# Design review: a nanobody against Encephalitozoon CutA

The target was the probable divalent-cation tolerance protein CutA homolog from Encephalitozoon.

Target sequence: MKRPFAVSVTYPTRESAEESSCELVRRRLAACCQISEITSIYFWKEAIVKETEYKLIAKTFSSLFAGIQEFVAGSHPYEVPEITGMEMHLASRQYLEWMNSCVDDTGQAPNTRQ

The binder was a 121-residue nanobody, starting from: QVQLQESGGGLVQAGGSLRLSCAASGRTISKFIMGWYRQAPGKERELVATISILGYGHYADSVRGRFTIARDNAKNTVYLQMNSLNPEDTAVYYCNAIRYRFGGADPYQYWGQGTQVTVSS

The predicted pose of the binder on its target:
């Protein structure tokens, strides 16, 4: 059984986030991608870095996470990009039905032995 | 390390065309954002065009519609087709490759030596 998921990926430019968003939707790996400008704060090379980044949130299903991860890893300008997933424990039924109609997970193996 | 070498510059009359090439060696450019920049005498270096890892081109307003950037990862080469050239396009053109180790605050990038483009009126 596939579960609704939000996949988060962070990009250095709005253009790279938009390009990946378009490709994820075109490939039916995500129903929708949303982009927001963020400020990231973290340690790097013994200093606190503050930078503007762009967060892509892909609305999708757990069965598609591996495909999204493969696409992002092959096309991302970061050697170590943020690629994280969060399960949607609650979502409106009509929204989930719409999401399901937008994606194609027929090539994904079930993650169960049922 | 990536080494970048531009070629294809020269003297051309206004209205003419040139095709710049940027050959990369040392590493494949397939996971780099590639770009062309230019610098005229007494001016700051300015972006001309970039091409994403996915092959999408982005252009400065001054060259949109006249220039086209393309990448050929199999040949480890990036091109800039320059059409409808005018004297304001006269500059040294530099190839650039950029990637990031972790986050956008730590870019690493490589520059070519540059190739002169001169457009006569």
């Amino acid at each position: 059984m596939k579960r609704p998921f939000a996949v988060s990926v962070t990009y250095p430019t709005r253009e790279s986030a938009e390009e990946s968003s378009c490709e994820l939707v075109r490939r039916r790996l995500a129903a929708c991608c949303q982009i927001s400008e963020i400020t990231s704060i973290y340690f790097w090379k013994e200093a606190i870095v503050k930078e503007t980044e762009y967060k892509l949130i892909a609305k999708t299903f757990s069965s598609l996470f591996a495909g999204i991860q493969e696409f992002v890893a092959g096309s991302h300008p970061y050697e170590v990009p943020e690629i994280t997933g969060m399960e949607m424990h609650l979502a409106s039924r009509q929204y989930l039905e719409w999401m399901n109609s937008c994606v194609d997970d027929t090539g994904q193996a079930p993650n169960t032995r049922q | 390390q990536v080494q970048l070498q531009e070629s294809g510059g020269g003297l051309v009359q206004a209205g003419g065309s040139l095709r710049l090439s940027c050959a990369a060696s040392g590493r494949t450019i397939s996971k780099f954002i590639m770009g062309w920049y230019r610098q005229a005498p007494g001016k700051e270096r300015e972006l001309v065009a970039t091409i994403s890892i996915l092959g999408y081109g982005h252009y400065a307003d001054s060259v949109r519609g006249r220039f086209t950037i393309a990448r050929d990862n199999a040949k480890n080469t990036v091109y800039l087709q320059m059409n409808s050239l005018n004297p304001e396009d006269t500059a040294v053109y530099y190839c650039n490759a950029i990637r990031y180790r972790f986050g956008g605050a730590d870019p690493y990038q490589y520059w070519g030596q540059g190739t002169q483009v001169t457009v006569s009126s």

The site took in the target's acidic helix around Glu19, a helix bearing Phe71 and Ser75, the loop from His76 to Val80, and strands carrying Tyr42, Trp44, Glu51 and Glu53. The binder's CDR2 faced the helices, and CDR3 faced the loop and strands.

All edits were in the binder, and numbering is sequential along each chain, with no antibody scheme. Structures and binding effects alike were computed rather than measured, and may be mistaken.

## CDR3 along the loop and strands

The first variant combined p.Tyr100Ile, p.Gly103Trp and p.Gly104Arg. Tyr100 had rested on target Pro12, Pro77 and Tyr78, Gly103 had made little contact, and the Gly104 backbone had hydrogen-bonded to target Glu51 and Tyr78. Relative to the starting design, the set was likely very detrimental to binding. No reliable pose emerged, leaving the cause open.

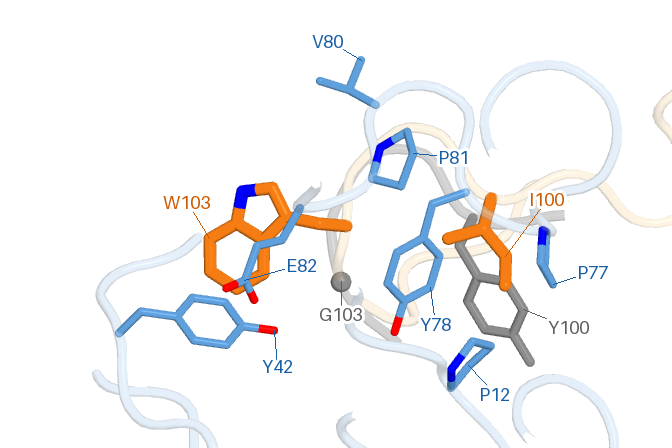
Edits p.Tyr100Ile and p.Gly103Trp near target Pro12, Tyr42 and Tyr78, with old side chains gray, new ones orange and target residues blue. Only one of the repeated predictions is pictured each time, with dashes for its possible hydrogen bonds; the text counts only contacts that most of the models share.

Next came p.Arg99Ala and p.Phe102Ile. Arg99 had formed a salt bridge with target Glu79, and Phe102 had lain against target Tyr42, Trp44 and Val80. Here the pair lowered predicted binding. Ala99 only grazed target Pro77, and Ile102 kept just Val80. Losing the bridge and the aromatic packing probably outweighed the hydrogen bonds gained elsewhere.

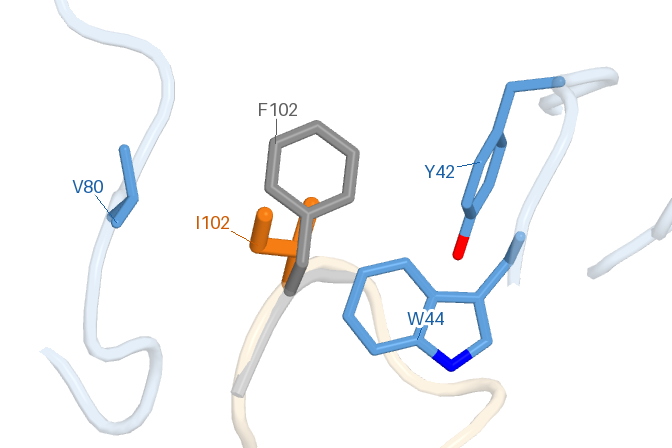
Edit p.Phe102Ile beside target Tyr42, Trp44 and Val80.

Another variant carried p.His58Lys, p.Ala105Arg, p.Asp106Ile and p.Tyr108Asp. On the target, His58 had contacted Glu15 and Glu19, Ala105 had met Val49 and Glu51, Asp106 had touched Trp44 and paired with Lys45, and Tyr108 had hydrogen-bonded to Glu79. Against the running best, these edits were predicted to leave a far poorer binder. Its placement was uncertain, though an aspartate near target Glu79 may have been repelled.

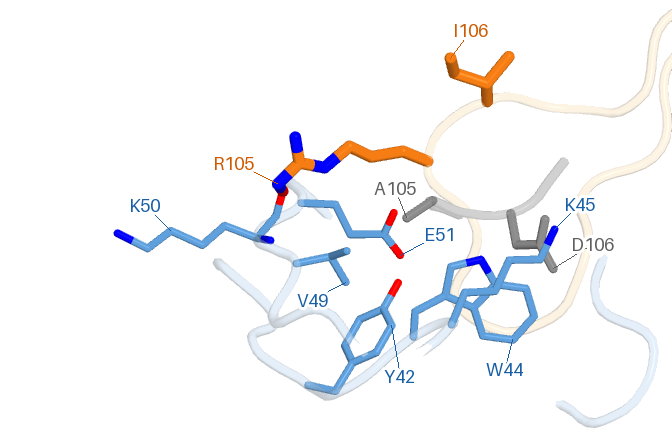
Edits p.Ala105Arg and p.Asp106Ile near target Trp44, Lys45, Val49 and Glu51.

## The helix face and the CDR3 tip

Edits p.Leu54Phe, p.His58Ile and p.Gly103Arg came together. Leu54 had nestled against target Glu19, Phe71 and Ser75, His58 had hydrogen-bonded to Glu19, and Gly103 had skimmed the strands. The edits were expected to lower affinity sharply. No dependable pose resulted; crowding at binder position 54 or the loss of histidine's polar contact could have contributed.

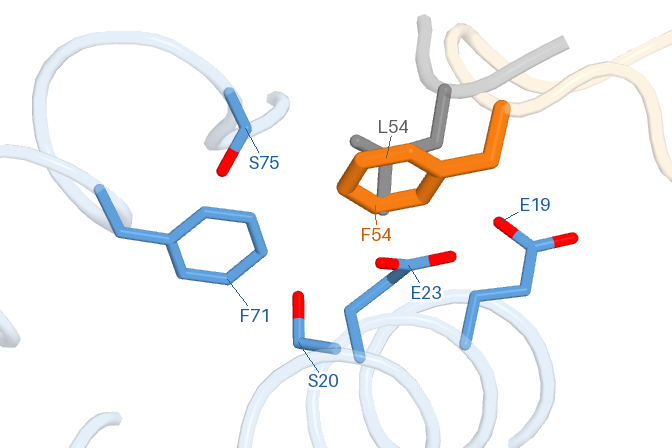
Edit p.Leu54Phe among target Glu19, Phe71 and Ser75.

Edits p.Tyr100Phe and p.Gly103Ile removed the hydroxyl from the ring lying on target Pro12, Pro77 and Tyr78, and enlarged the glycine near target Tyr42. For this variant, binding was expected to be much weaker than the running best's. Without a trustworthy pose, the two effects could not be separated.

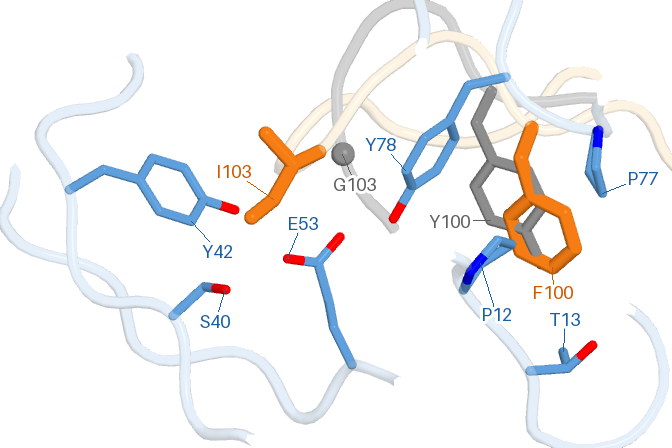
Edits p.Tyr100Phe and p.Gly103Ile near target Pro12, Tyr42 and Tyr78.

Edits p.Leu54Glu and p.His58Arg replaced the leucine touching target Glu19, Phe71 and Ser75 and the histidine touching target Glu15 and Glu19. Relative to the running best, they were likely highly detrimental to binding. The binder could not be placed with confidence. A carboxylate between the target's Phe71 and its acidic helix was plausibly a poor match.

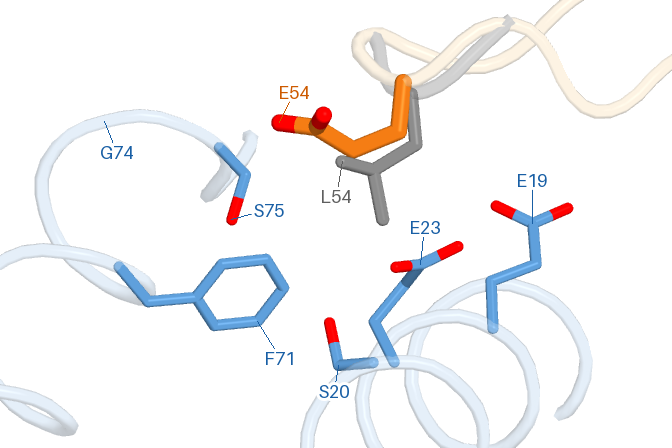
Edit p.Leu54Glu, laid onto the earlier design's pose, near target Glu19, Glu23 and Phe71.

The next variant joined p.Leu54Trp, p.Tyr56Arg and p.Gly104Ala. Leu54 had sat against both target helices, Tyr56 had hydrogen-bonded to target Glu23 and Arg26, and the Gly104 backbone to target Glu51 and Tyr78. Here the edits greatly lowered modelled binding. No clear pose formed, and tryptophan's bulk was only one possible cause.

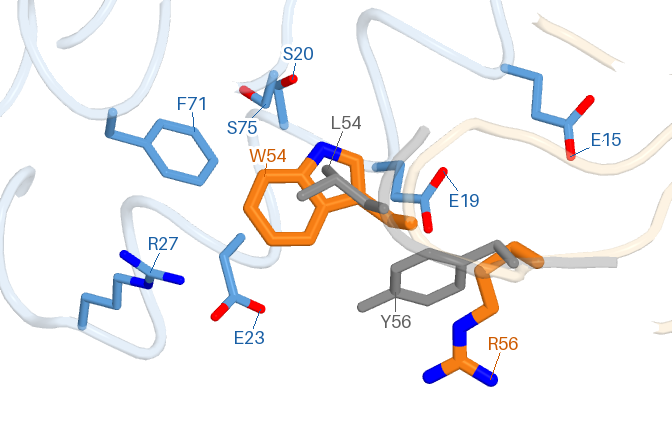
Edits p.Leu54Trp and p.Tyr56Arg near target Glu19, Glu23 and Phe71.

## Around target Glu19 and Glu79

Edits p.Ser52Ala and p.Arg101Ala shortened two side chains. Ser52 had hydrogen-bonded to target Glu19, and Arg101 had sat near the like charge of target Lys45. Against the running best, the pair was predicted to give a better binder, and it was carried forward.

Ala52 packed against target Glu19, which now hydrogen-bonded to the backbone of binder Ile53, Leu54 and Gly55, while binder Tyr56 and His58 lost their earlier side-chain hydrogen bonds. Ala101 made a backbone hydrogen bond with target Val80. Backbone amides are good partners for a carboxylate, so better seating of Glu19, relief of repulsion, or both may have helped.

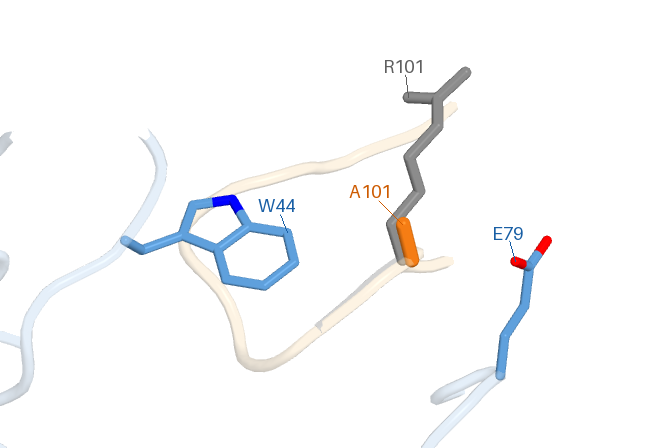
Edit p.Arg101Ala with target Trp44 and Glu79.

On that background came p.Arg99Lys, p.Gly103Phe and p.Gly104Val. Arg99 had touched target Pro77 and paired with Glu79, Gly103 had made little contact, and the Gly104 backbone had bonded to target Glu51. The edits were expected to lower affinity substantially. Val104 met target Tyr42 and Trp44, but Lys99 and Phe103 hardly engaged, and binder Tyr100 lost its backbone bond to target Pro77. CDR3 seemed to have shifted unfavorably, despite new backbone bonds from its Phe102.

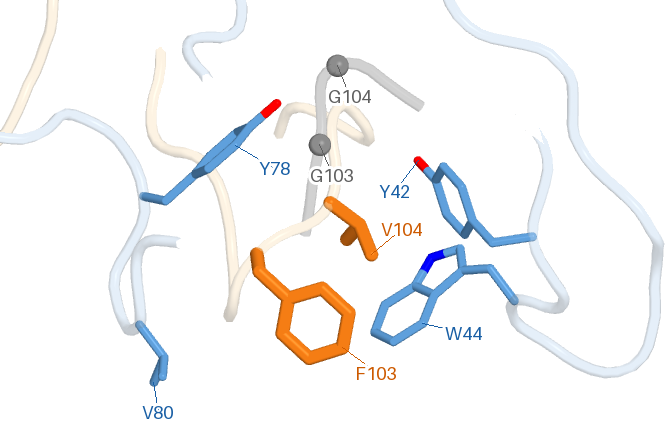
Edits p.Gly104Val and p.Gly103Phe near target Tyr42, Trp44 and Tyr78, with the old binder laid onto the new pose.

Edits p.Ile33Trp, p.Ile53Asp and p.Gly55Ser followed. Ile33 had touched target Pro77, Ile53 had covered target Ser75 to Pro77, and the Gly55 backbone had bonded to target Glu19. For this variant, expected binding was far weaker than the running best's. No credible pose was found; added bulk and another acid beside an acidic surface were possible causes.

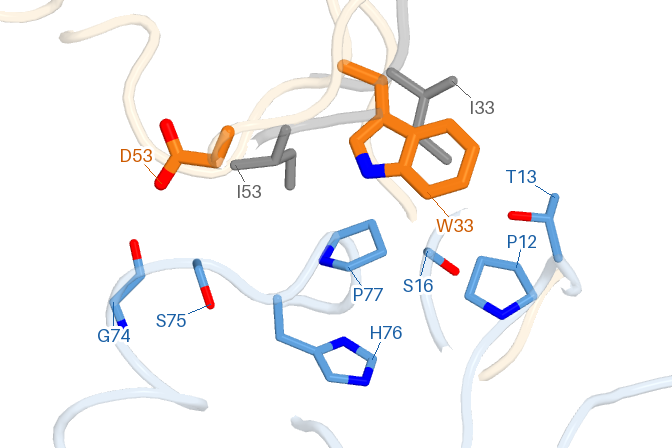
Edits p.Ile33Trp and p.Ile53Asp near target Ser75, His76 and Pro77.

## The acidic helix and the strands

One variant combined p.Tyr56Phe, p.Phe102Arg and p.Gly104Val. Tyr56 had lain on target Glu18, Glu19 and Cys22, Phe102 on target Tyr42, Trp44 and Val80, and the Gly104 backbone had bonded to target Glu51. Relative to the running best, the set was likely beneficial for binding, and all three were kept.

Phe56 retained the tyrosine's contacts, suggesting the hydroxyl had become dispensable. Arg102 touched only target Val80, while Val104 packed against target Pro12, Glu51 and Glu53. Binder Ala101 and Ala105 gained backbone bonds to target Glu79 and Trp44, respectively. This repacking may have outweighed the salt bridges lost by binder Arg99 and Asp106. The same valine had appeared in a losing variant, so context probably mattered.

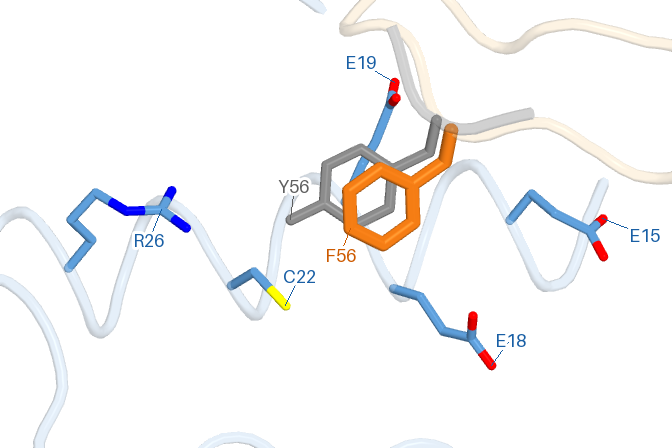
Edit p.Tyr56Phe beside target Glu18, Glu19 and Cys22.

Edits p.Leu54His and p.Ala101Trp altered the leucine against target Glu19, Phe71 and Ser75 and the alanine whose backbone paired with target Glu79 and Val80. Here computed binding fell steeply. The pose was unresolved, but either a polar ring between the helices or a bulky one beside the loop could have disturbed the fit.

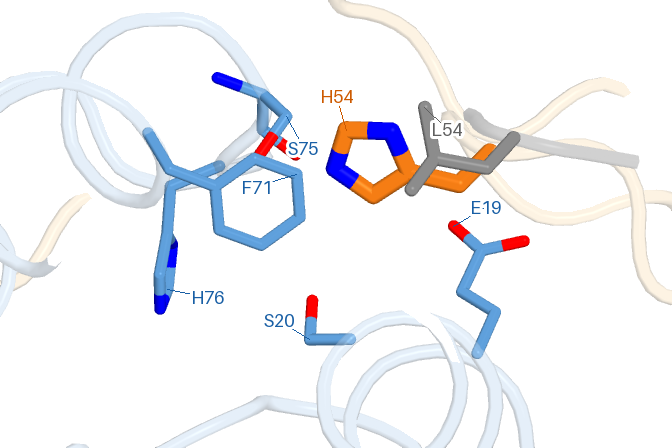
Edit p.Leu54His, laid onto the earlier design's pose, near target Glu19, Phe71 and Ser75.

Next were p.Ala52Val, p.Phe56Ile, p.Gly57Tyr and p.Ala105Ser. Ala52 and Phe56 had packed along the acidic helix, Gly57 had brushed target Glu15, and Ala105 had rested on target Tyr42, Trp44 and Glu51. Against the running best, the edits were predicted to leave a much poorer binder. Ile56 lost target Cys22 and Tyr57 found no steady partner, yet Val52 added target Ser16 and Ser105 hydrogen-bonded to target Tyr42 and Glu51. The contacts did not explain so large a drop.

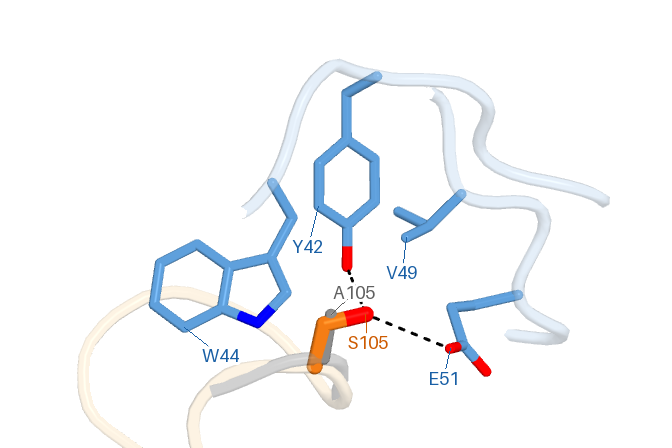
Edit p.Ala105Ser among target Tyr42, Trp44, Val49 and Glu51.

## The Pro77 loop and neighboring surfaces

Edits p.Lys31Arg, p.Arg99Lys and p.Gly103Phe changed lightly engaged residues: Lys31 and Arg99 near target Pro77, and Gly103 near target Tyr42. They were expected to lower affinity considerably. Yet Arg31 bonded to the target backbone at Ala73 and His76, Lys99 formed a salt bridge with target Glu79, and Phe103 met target Tyr42. Binder Ala105 lost its packing against target Glu51, which hardly accounted for the result.

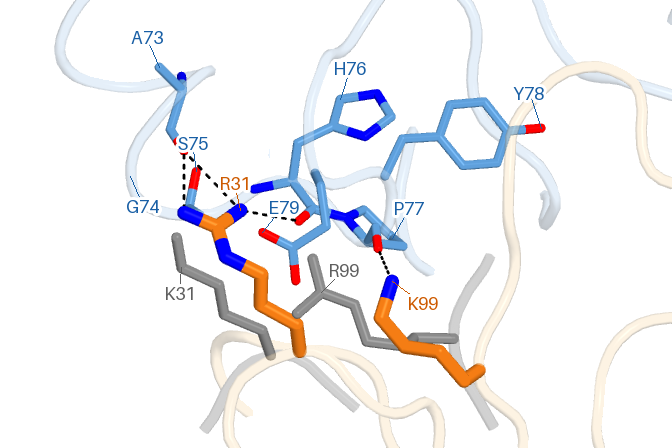
Edits p.Lys31Arg and p.Arg99Lys along target Ala73 to Glu79.

Another variant carried p.Phe56Tyr, p.His58Arg and p.Val104Ser. Phe56 had covered target Glu18, Glu19 and Cys22, His58 had hydrogen-bonded to target Glu15, and Val104 had touched target Pro12, Glu51 and Glu53. Binding was expected to be far weaker than the running best's. Tyr56 kept the same contacts, Arg58 lost the hydrogen bond, and Ser104 traded packing for bonds to target Glu51 and Tyr78. Those polar gains perhaps failed to repay the losses.

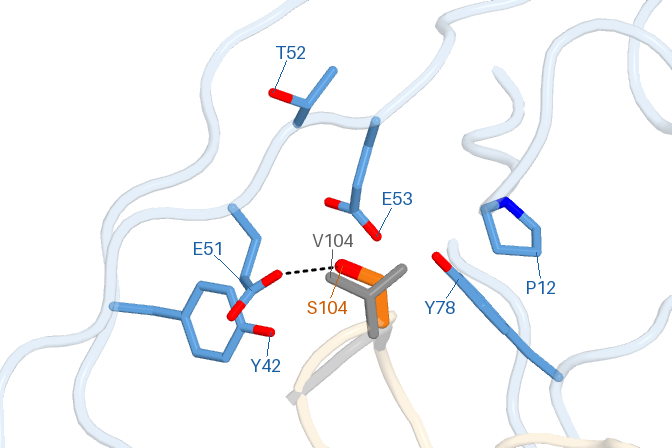
Edit p.Val104Ser near target Pro12, Glu51, Glu53 and Tyr78.

Edits p.Lys31Arg, p.Ile53Pro, p.Gly103Phe and p.Tyr108Phe were tried together. Lys31 and Gly103 had made only glancing contact, Ile53 had covered target Ser75 to Pro77 with a backbone bond to Glu19, and Tyr108 had hydrogen-bonded to target Glu79. Relative to the running best, the set was likely beneficial for binding, and it was carried forward.

Arg31 hydrogen-bonded to the target backbone at Ala73, His76 and Tyr78, a role suited to its broad guanidinium group. Phe103 packed against target Tyr42 and Trp44, Pro53 scarcely touched the target, and Phe108 still leaned on target Glu79. Because p.Lys31Arg and p.Gly103Phe had fared badly alongside p.Arg99Lys, any benefit presumably depended on keeping Arg99 or adding Pro53 or Phe108.

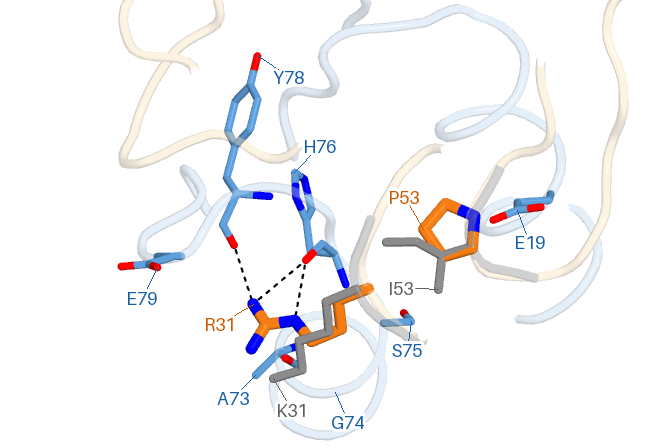
Edits p.Lys31Arg and p.Ile53Pro near target Glu19, Ala73, His76 and Tyr78.

Edits p.Phe56Tyr, p.His58Arg and p.Phe103Gly followed. Phe56 had lain along the acidic helix, His58 had bonded to target Glu15, and Phe103 had covered target Tyr42 and Trp44. Here the edits greatly lowered predicted binding, and no reliable pose remained. Lost aromatic packing may have contributed, though the other two edits had also appeared together in a losing variant.

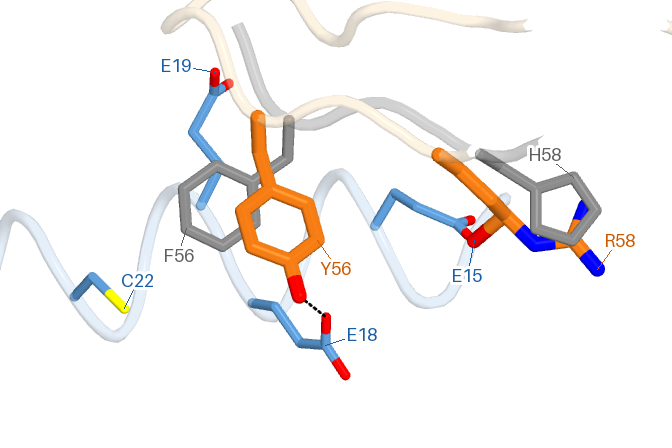
Edits p.Phe56Tyr and p.His58Arg beside target Glu15, Glu18, Glu19 and Cys22.

## The whole interface

The overall best carried p.Lys31Arg, p.Ser52Ala, p.Ile53Pro, p.Tyr56Phe, p.Arg101Ala, p.Phe102Arg, p.Gly103Phe, p.Gly104Val and p.Tyr108Phe. It was predicted to bind far better than the starting design, with a confidently modelled interface.

Its sequence: QVQLQESGGGLVQAGGSLRLSCAASGRTISRFIMGWYRQAPGKERELVATIAPLGFGHYADSVRGRFTIARDNAKNTVYLQMNSLNPEDTAVYYCNAIRYARFVADPFQYWGQGTQVTVSS

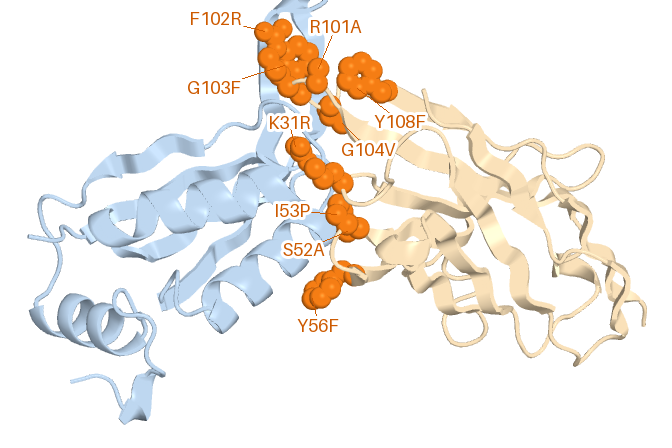
The final complex, with the target pale blue, the binder pale orange and side chains that differ from the start as orange spheres.

Against the helices, the predictions favored a CDR2 that held target Glu19 through its backbone, with a small Ala52, an aliphatic Leu54, an aromatic Phe56, and His58 bonding to target Glu15. Along the target loop, they favored backbone pairing by binder Tyr100 and Ala101, with Arg31 donating hydrogen bonds and Arg99 resting on target Pro77. On the strands, they favored nonpolar packing: binder Phe103 and Ala105 against target Tyr42 and Trp44, and binder Val104 against target Glu51 and Glu53.

The predictions disfavored every variant that replaced binder Leu54, His58, Arg99, Tyr100 or Ala105, although no edit was tested alone. Extra positive charge or salt bridges were no dependable route to stronger predicted binding on this acidic site, and edits at binder positions 31, 103 and 104 were favored only in particular combinations.